Researcher: A tyrosine on one strand of the phosphocarrier protein HPr from Vallitalea meets two heavy-chain loops of our starting antibody Fv. The target sequence is: MLMKSFIIRAETGLHARPATLFINKSKEFSSEIKVIKNKKEADGKKFLQVLSLGVLKDDLIYLKINGNDEKEAMSALEKLIINNFAV

The starting Fv is: VH: QVQLQQPGAELVQPGTSVRLSCKASGYSFNDLAVHWVKQRPGQGLEWIGEIFPFFDFVNYNEKFKTKATLTVDKSSSTAYMQLSSLTSEDSAVYYCTRQLHVVQMKDYWGQGTLVTVSA VL: DIQMTQSPASLSASVGETVTITCRASGNIEGYLAWYQQKQGKSPQLLVYNADNLADGVPSRFSGSESGTQYSLKINSLQPEDFGSYYCQHDYSYPYTFGSGTKLELK

Here is the predicted structure of the unmutated complex.
Amino acid sequence: MLMKSFIIRAETGLHARPATLFINKSKEFSSEIKVIKNKKEADGKKFLQVLSLGVLKDDLIYLKINGNDEKEAMSALEKLIINNFAV
Amino acid sequence: QVQLQQPGAELVQPGTSVRLSCKASGYSFNDLAVHWVKQRPGQGLEWIGEIFPFFDFVNYNEKFKTKATLTVDKSSSTAYMQLSSLTSEDSAVYYCTRQLHVVQMKDYWGQGTLVTVSA
Amino acid sequence: DIQMTQSPASLSASVGETVTITCRASGNIEGYLAWYQQKQGKSPQLLVYNADNLADGVPSRFSGSESGTQYSLKINSLQPEDFGSYYCQHDYSYPYTFGSGTKLELK
Repeated sequence: MLMKSFIIRAETGLHARPATLFINKSKEFSSEIKVIKNKKEADGKKFLQVLSLGVLKDDLIYLKINGNDEKEAMSALEKLIINNFAV
Repeated sequence: QVQLQQPGAELVQPGTSVRLSCKASGYSFNDLAVHWVKQRPGQGLEWIGEIFPFFDFVNYNEKFKTKATLTVDKSSSTAYMQLSSLTSEDSAVYYCTRQLHVVQMKDYWGQGTLVTVSA
Repeated sequence: DIQMTQSPASLSASVGETVTITCRASGNIEGYLAWYQQKQGKSPQLLVYNADNLADGVPSRFSGSESGTQYSLKINSLQPEDFGSYYCQHDYSYPYTFGSGTKLELK
């Protein structure tokens, strides 16, 4: 199991296009992916759960990833977050 | 002004245990992991592990899993590392650091604790 | 575990020279490599993150680069304050391994 913290710098936070990109990337991996803000946890592969966290610009989140491809999943999602969901 | 305060030195005997402290100030202690790093005199750096204070969740370097125990006291914003069954190989400087691996924030390091294991 | 093979182990140079230190990762780390500087008797300090981004306050004479699994730190026009030890570290996966270090000494 891997855990890392990130600051979301995207202007819309983790909503709209950033949320869609995050969900689609998360679904590429078999690992369980959890997004945590404060004490609330969301399945990183479930769009409505991620939106319900209410992640805004400059919010701190944790990613908790567990599975056979957890290293690859964390790396891919970190790339998205650090690059502010640019394509 | 983020600070990580460590005692300067610990003189200990072989076969005993020691608990090193790292007192944090100037940021929300619960929000970010504290990492521990070993440096033997004249040698490189080794990552021991990290602890997430909010979750009491620890990731260890497997090399140190039986040597080191990471804990936190959230009420005093202090991270601890206990080293057990001390030998001369444990004589080193031990650093605590915040955000060794989170590139979105500035790294902060304690000044290190010199542990000397001698009979 | 991903190992970082750092070279050279030591380097002697004069003020004003340009030097390069390298680290090779034993596997793909996707550019998740940092460079640290450690001066004698001090804690390490971050110089470069994500292979080629300068940390805040780091002089522009420092630069990082990536080619495949090889990573380089270049220091142009060495200054007296640049002598000390340098370490690479990856943060791609656990454990976060350091290179063995390079001691940069005044010639």

How is the site laid out?

Modeller: Numbering runs sequentially along each chain; antibody residues carry VH or VL, and unlabelled residues are the target's. That tyrosine is Y62. VH mainly covers the strands around it and M3, while VL reaches the helix bearing K71, S75, E78 and K79. All structures and outcomes here are computed, with no experiment to confirm them.

Researcher: VH L32 in CDR-H1 only brushes S5, L60 and Y62. What does VH L32V do?

Modeller: It is predicted to be severely damaging, so the parent sequence stays. The complex cannot be placed reliably, and such faint original contacts don't explain the loss. Leucine may help shape the loop.

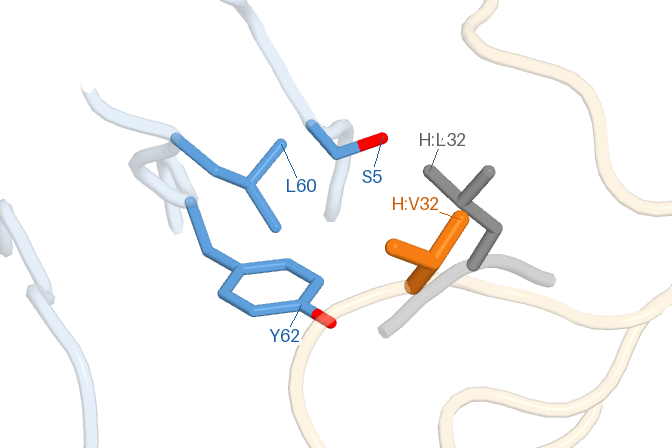
VH L32V is shown near S5, L60 and Y62, with the old side chain gray, the new one orange and target residues blue. Here and below, any dashes link polar atoms that lie close in one sampled model; only those that persist from model to model count as bonds in the text.

Researcher: VH F52 in CDR-H2 lies against M3, K4 and Y62. What about VH F52W?

Modeller: The modelled interaction gets stronger, and this becomes the parent sequence. Tryptophan keeps those partners and adds S5, while VL Y92 gains K71. The larger ring probably covers the strand surface more fully.

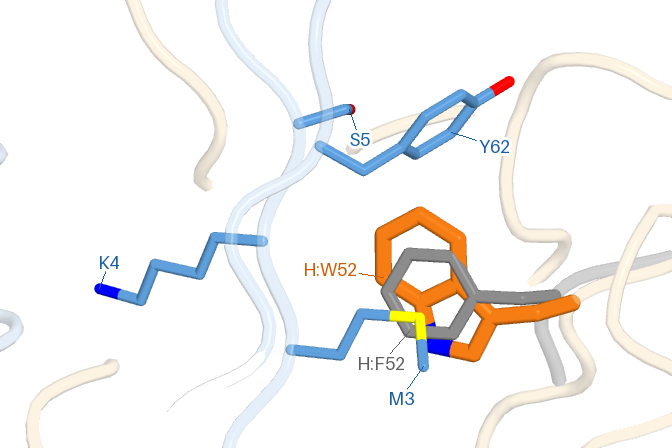
VH F52W is shown with M3, K4, S5 and Y62.

Researcher: Consider VH D31N+L32F with VL N50G+Y96V. VH D31 touches L60 and has a backbone hydrogen bond with Y62. VH L32 grazes S5 and L60, VL N50 grazes E78 and I82, and VL Y96 grazes M3 and K4.

Modeller: The combination is predicted to be highly damaging and is dropped. No dependable binding arrangement emerges, and the blame cannot be assigned to any one mutation.

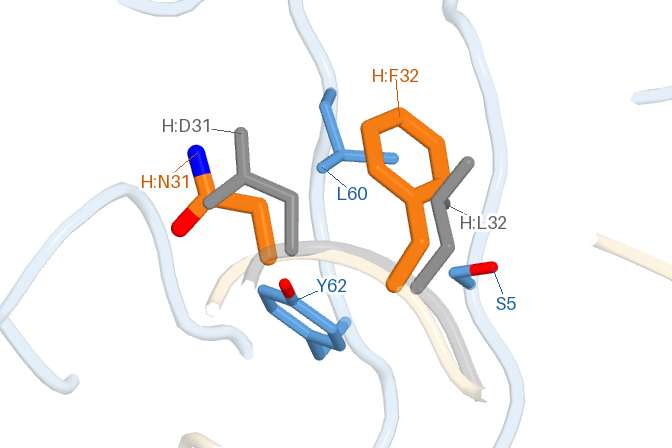
VH D31N and VH L32F are shown beside S5, L60 and Y62.

Researcher: VL E30 in CDR-L1 hydrogen-bonds to S75 and forms a salt bridge with K79. How does VL E30H fare?

Modeller: It is predicted to be tolerated, without displacing the parent sequence. Histidine only skims both residues, which suggests that glutamate's bonds contribute little overall.

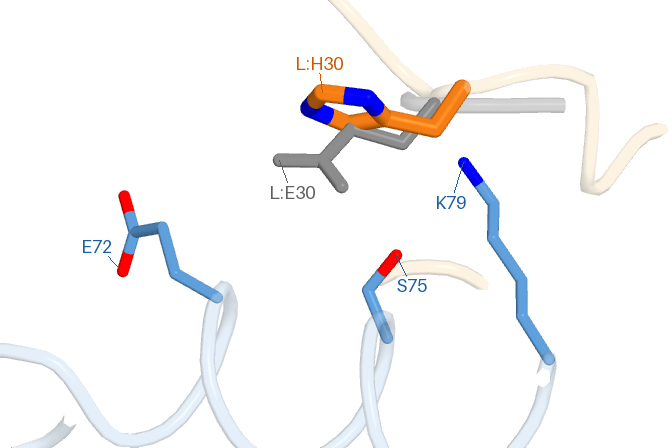
VL E30H is shown with E72, S75 and K79.

Researcher: And VL E30D, at that same glutamate bonded to S75 and K79?

Modeller: This is predicted to be advantageous and is carried forward. Aspartate makes the same bonds, so the contacts alone don't explain the gain. A shorter side chain may give up less freedom in forming them.

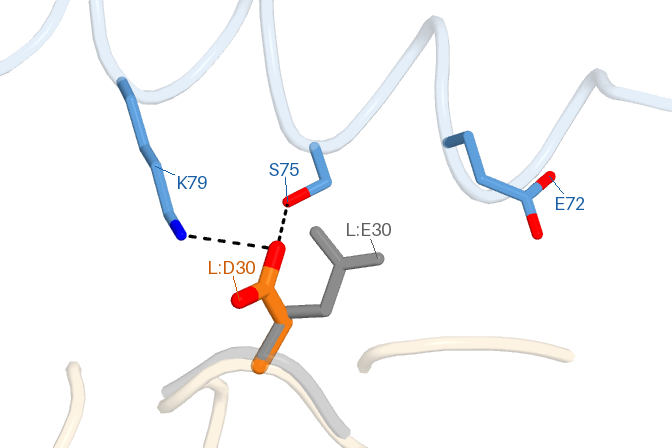
VL E30D is shown with E72, S75 and K79.

Researcher: VL S93 in CDR-L3 rests against K71. What happens with VL S93G?

Modeller: The modelled interaction gets stronger, so glycine joins the parent sequence. It has only glancing contact with L2 and K71. Any benefit may come from backbone freedom that lets the flanking VL Y92 and VL Y94 settle.

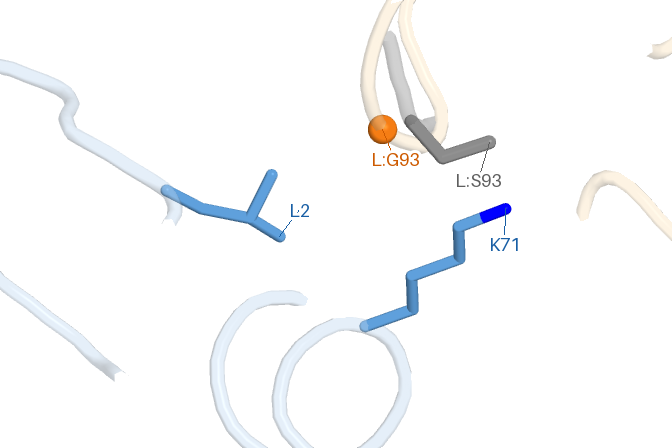
VL S93G is shown near L2 and K71.

Researcher: VL N53 in CDR-L2 has no lasting contact with the target. What does VL N53R change?

Modeller: The modelled interaction stays about level, and the mutation is not kept. Arginine reaches I82 and hydrogen-bonds to N83, and VL D30 gains a backbone hydrogen bond with K79. Ordering a long side chain at the rim may cost what it earns.

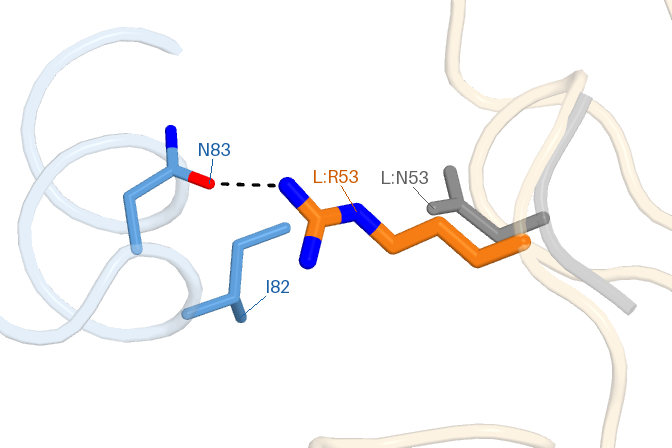
VL N53R is shown with I82 and N83.

Researcher: Take VH N30T+F57I+M105G with VL Y32I. VH N30 brushes Y62, VH F57 covers M1 and M3, and VH M105 in CDR-H3 touches I7. VL Y32 hydrogen-bonds to S75 and lies along S75, E78 and K79.

Modeller: Together they are predicted to be advantageous, and all enter the parent sequence. VH T30 still brushes Y62, VH I57 keeps only M3, and VH G105 loses contact. VL I32 keeps its helix partners without hydrogen bonds. Elsewhere VH F55 gains K64, VH Q104 gains I82, and VL D30 adds a backbone bond with K79. Smaller side chains may let neighbours fit more closely, though no single mutation can take the credit.

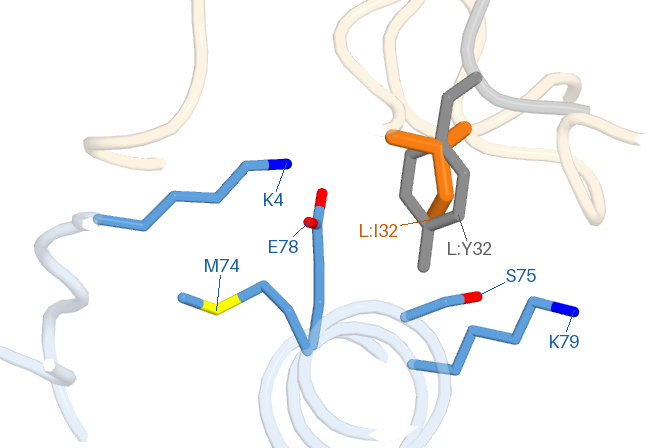
VL Y32I is shown with K4, M74, S75, E78 and K79.

Researcher: What about VH L32F+W52F+Q99A with VL I32K? VH L32 now touches L60, VH W52 spans M3, K4, S5 and Y62, VH Q99 hydrogen-bonds to S5, and VL I32 meets S75, E78 and K79.

Modeller: The modelled interaction gets weaker, and the parent sequence stands. VH F32 keeps L60, but VH F52 lets go of K4 and S5, and VH A99 cannot make the hydrogen bond. VL K32 pairs with E78 while sitting near the like charge of K4. Undoing the earlier tryptophan gain probably contributes.

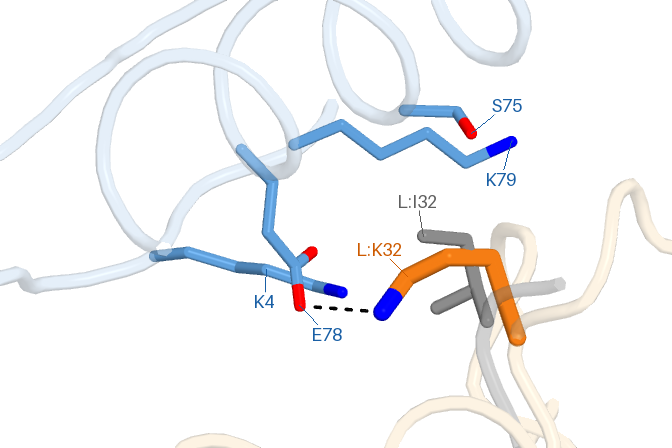
VL I32K is shown with K4, S75, E78 and K79.

Researcher: How about VH D31G+L32N with VL I32P+Y96Q? Both VH residues touch L60, and VH D31 has its backbone bond with Y62. VL I32 lies along the helix, and VL Y96 skims M3 and K4.

Modeller: This design is predicted to be strongly damaging and is set aside. The backbone bond survives, but both VH positions lose L60. VL P32 only grazes the target, and VL Q96 falls out of contact. VH V103 picks up F6, E78 and I82, apparently too little to offset the thinner packing.

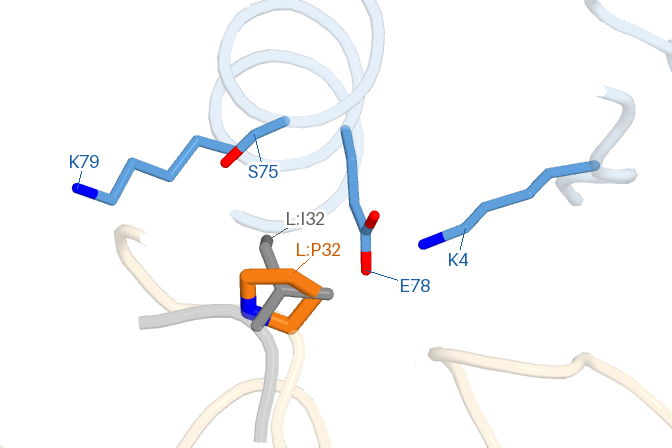
VL I32P is shown with K4, S75, E78 and K79.

Researcher: Consider VH I57Q+V102Q+Q104F with VL D30A. VH I57 touches M3, VH V102 touches K4, and VH Q104 meets I82 and hydrogen-bonds to the I7 backbone. VL D30 bonds to S75 and K79.

Modeller: The set is predicted to be tolerated but is not adopted. VH Q57 keeps M3, VH Q102 shifts to F6, E78 and I82, and VH F104 leans on I7 without the hydrogen bond. VL A30 retains only the backbone bond with K79. New CDR-H3 packing may balance the lost polar contacts.

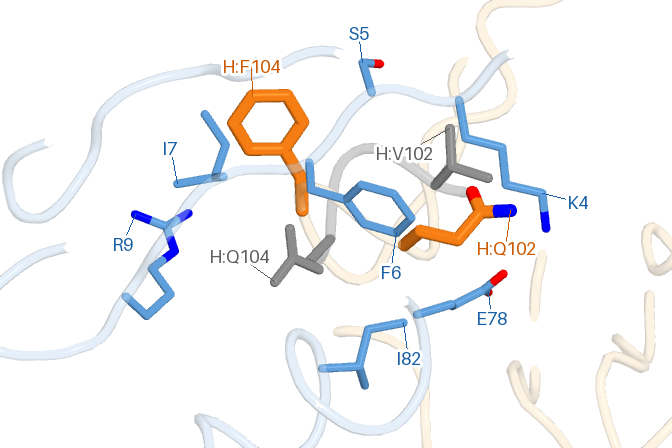
VH V102Q and VH Q104F are shown with K4, S5, F6, I7, R9, E78 and I82.

Researcher: And VH T30D+L32I with VL D30E+I32L? VH T30 grazes Y62, VH L32 touches L60, VL D30 bonds to S75 and K79, and VL I32 meets S75, E78 and K79.

Modeller: There is little change in the modelled interaction, so the parent sequence remains. VH D30 still grazes Y62, VH I32 loses L60, VL E30 lacks the salt bridge, and VL L32 keeps only S75. The contacts don't explain why this costs so little. Isoleucine passing at VH 32, where valine fares badly, hints that bulk matters there more than direct contact.

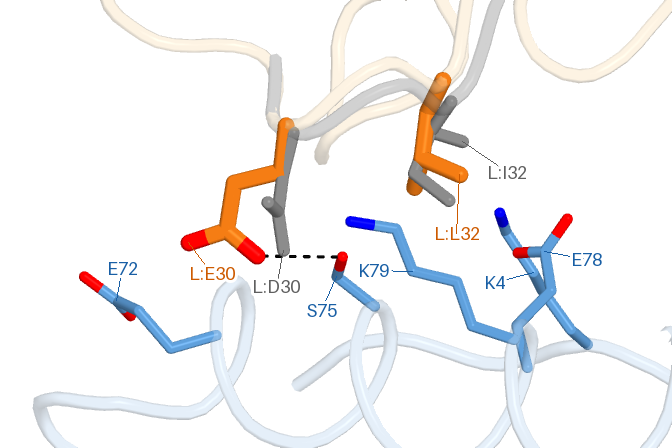
VL D30E and VL I32L are shown with K4, E72, S75, E78 and K79.

Researcher: VH I57 sits against M3. What does VH I57V do alone?

Modeller: It is predicted to be tolerated, with no gain to carry forward. Valine still reaches M3, so the extra carbon seems dispensable. Meanwhile VH Q104 gains packing against I7 and VH F55 loses I36.

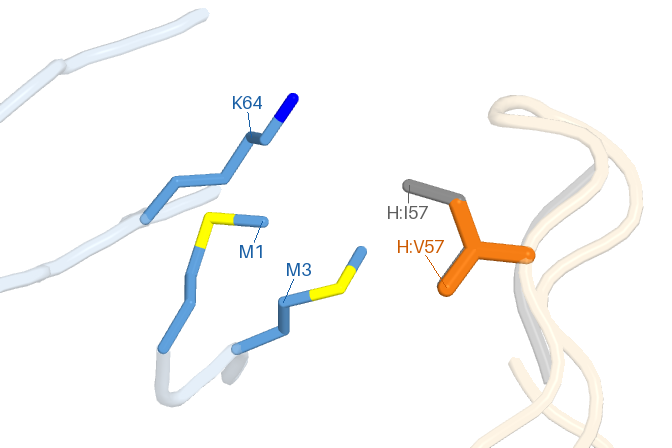
VH I57V is shown with M1, M3 and K64.

Researcher: Take VH D31F+W52G+I57Y with VL N53V. VH D31 meets L60 and Y62, VH W52 covers M3, K4, S5 and Y62, VH I57 touches M3, and VL N53 brushes I82.

Modeller: The modelled interaction gets far weaker, and the design is discarded. VH F31 and VH Y57 preserve their contacts, whereas VH G52 and VL V53 hold none. VL N50 also loses a hydrogen bond to E78. The gap left by tryptophan is the likeliest cause, though it is not isolated here.

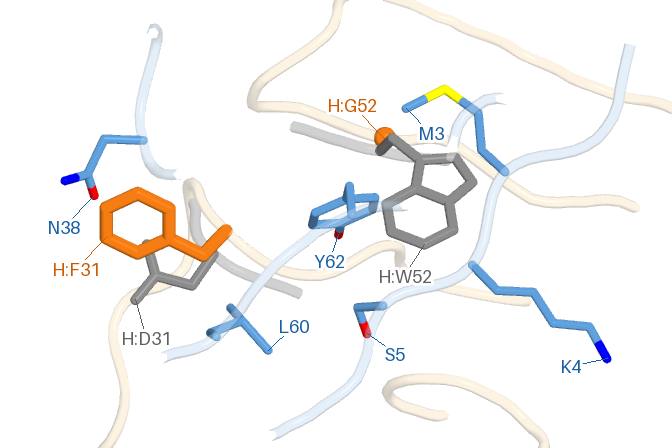
VH D31F and VH W52G are shown with M3, K4, S5, N38, L60 and Y62.

Researcher: What about VH F54Y+F55Y with VL Y92W+Y94S? VH F54 touches N38, K39 and Y62, and VH F55 touches M3, I36, Y62 and K64. VL Y92 meets K71 and S75, while VL Y94 lies on L2 and hydrogen-bonds to the M3 backbone.

Modeller: These are predicted to be very damaging together, and none is kept. VH Y54 retains only K39, and VH Y55 only M3 and Y62. VL W92 keeps its partners, but VL S94 merely grazes K71. The added hydroxyls may fit the nonpolar patch poorly, or losing the hold on L2 and M3 may dominate.

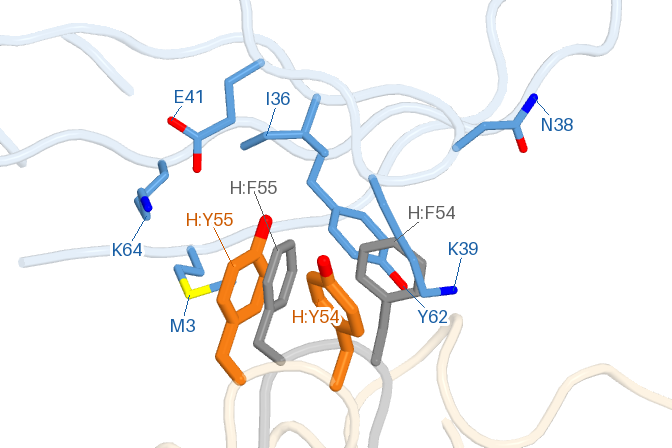
VH F55Y and VH F54Y are shown with M3, I36, N38, K39, E41, Y62 and K64.

Researcher: How does VH W52I fare alone, replacing the ring over M3, K4, S5 and Y62?

Modeller: The modelled interaction gets much weaker, so tryptophan stays. Isoleucine reaches only M3 and Y62, while VH F54 loses Y62 and VH F55 loses K64. Being hydrophobic seems insufficient; a broad ring probably both covers the strands and supports its neighbours.

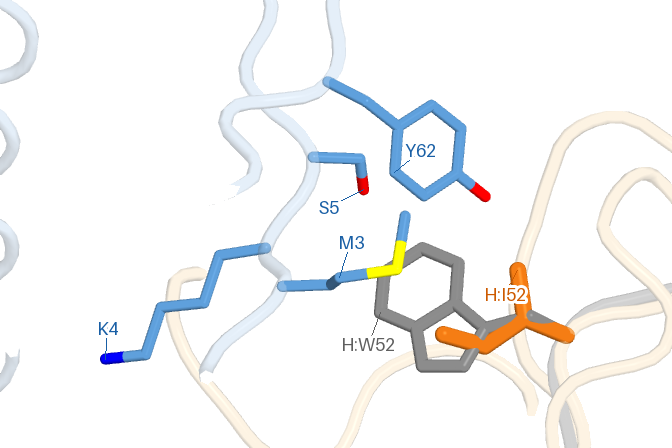
VH W52I is shown with M3, K4, S5 and Y62.

Researcher: Consider VH F54I with VL I32Q+Y49G+D91R. VH F54 touches N38, K39 and Y62, VL I32 lies along the helix, and framework residue VL Y49 meets I82. VL D91 has a salt bridge and a backbone bond with K4, but sits near the like charge of E78.

Modeller: The combination is predicted to be tolerated, leaving the parent sequence in place. VH I54 keeps K39 and Y62, VL Q32 hydrogen-bonds to K4 and S75, and VL G49 loses I82. VL R91 keeps only the backbone bond, while VH H101 gains F6 and a hydrogen bond to E78. With K4 and E78 so close, either charge at VL 91 probably brings both attraction and repulsion.

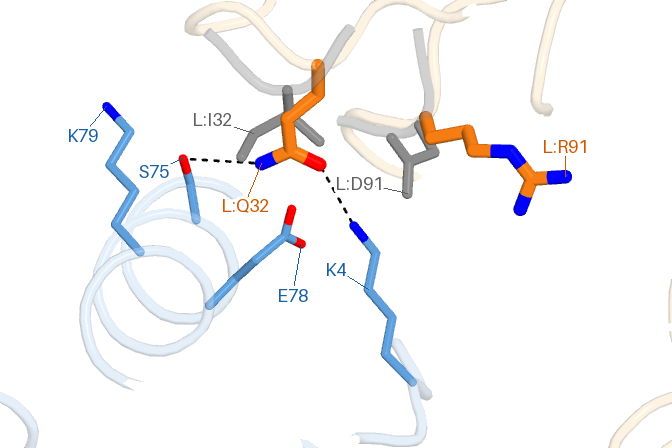
VL I32Q and VL D91R are shown with K4, S75, E78 and K79.

Researcher: Which design comes out best overall?

Modeller: The one carrying VH N30T+F52W+F57I+M105G and VL E30D+Y32I+S93G. Its modelled interaction is far stronger than the starting one, and the interface is predicted with confidence. Its sequence is: VH: QVQLQQPGAELVQPGTSVRLSCKASGYSFTDLAVHWVKQRPGQGLEWIGEIWPFFDIVNYNEKFKTKATLTVDKSSSTAYMQLSSLTSEDSAVYYCTRQLHVVQGKDYWGQGTLVTVSA VL: DIQMTQSPASLSASVGETVTITCRASGNIDGILAWYQQKQGKSPQLLVYNADNLADGVPSRFSGSESGTQYSLKINSLQPEDFGSYYCQHDYGYPYTFGSGTKLELK

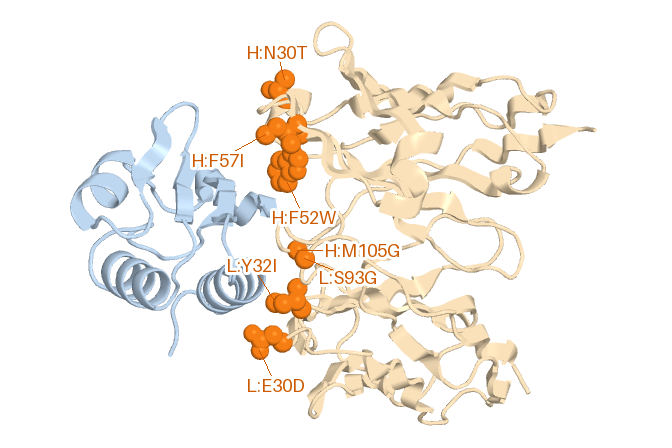
The final complex is shown with the target pale blue, the binder pale orange and side chains that differ from the start as orange spheres.

Researcher: What does this target want from a binder?

Modeller: The predictions favor broad aromatic cover of the strands around M3 and Y62, above all tryptophan at VH 52. They support keeping phenylalanine at VH 55, a nonpolar residue at VH 54 and tyrosine at VL 94, though that evidence comes from combined mutations. Along the helix, they favor aspartate at VL 30 beside S75 and K79, and glycine at VL 93. VH 57 and VL 32 accept varied side chains, and no single salt bridge appears essential.

They disfavor shrinking VH 52 or trimming the leucine at VH 32 to valine. Extra contacts at the rim, or a new charge between K4 and E78, bring no predicted gain in these designs.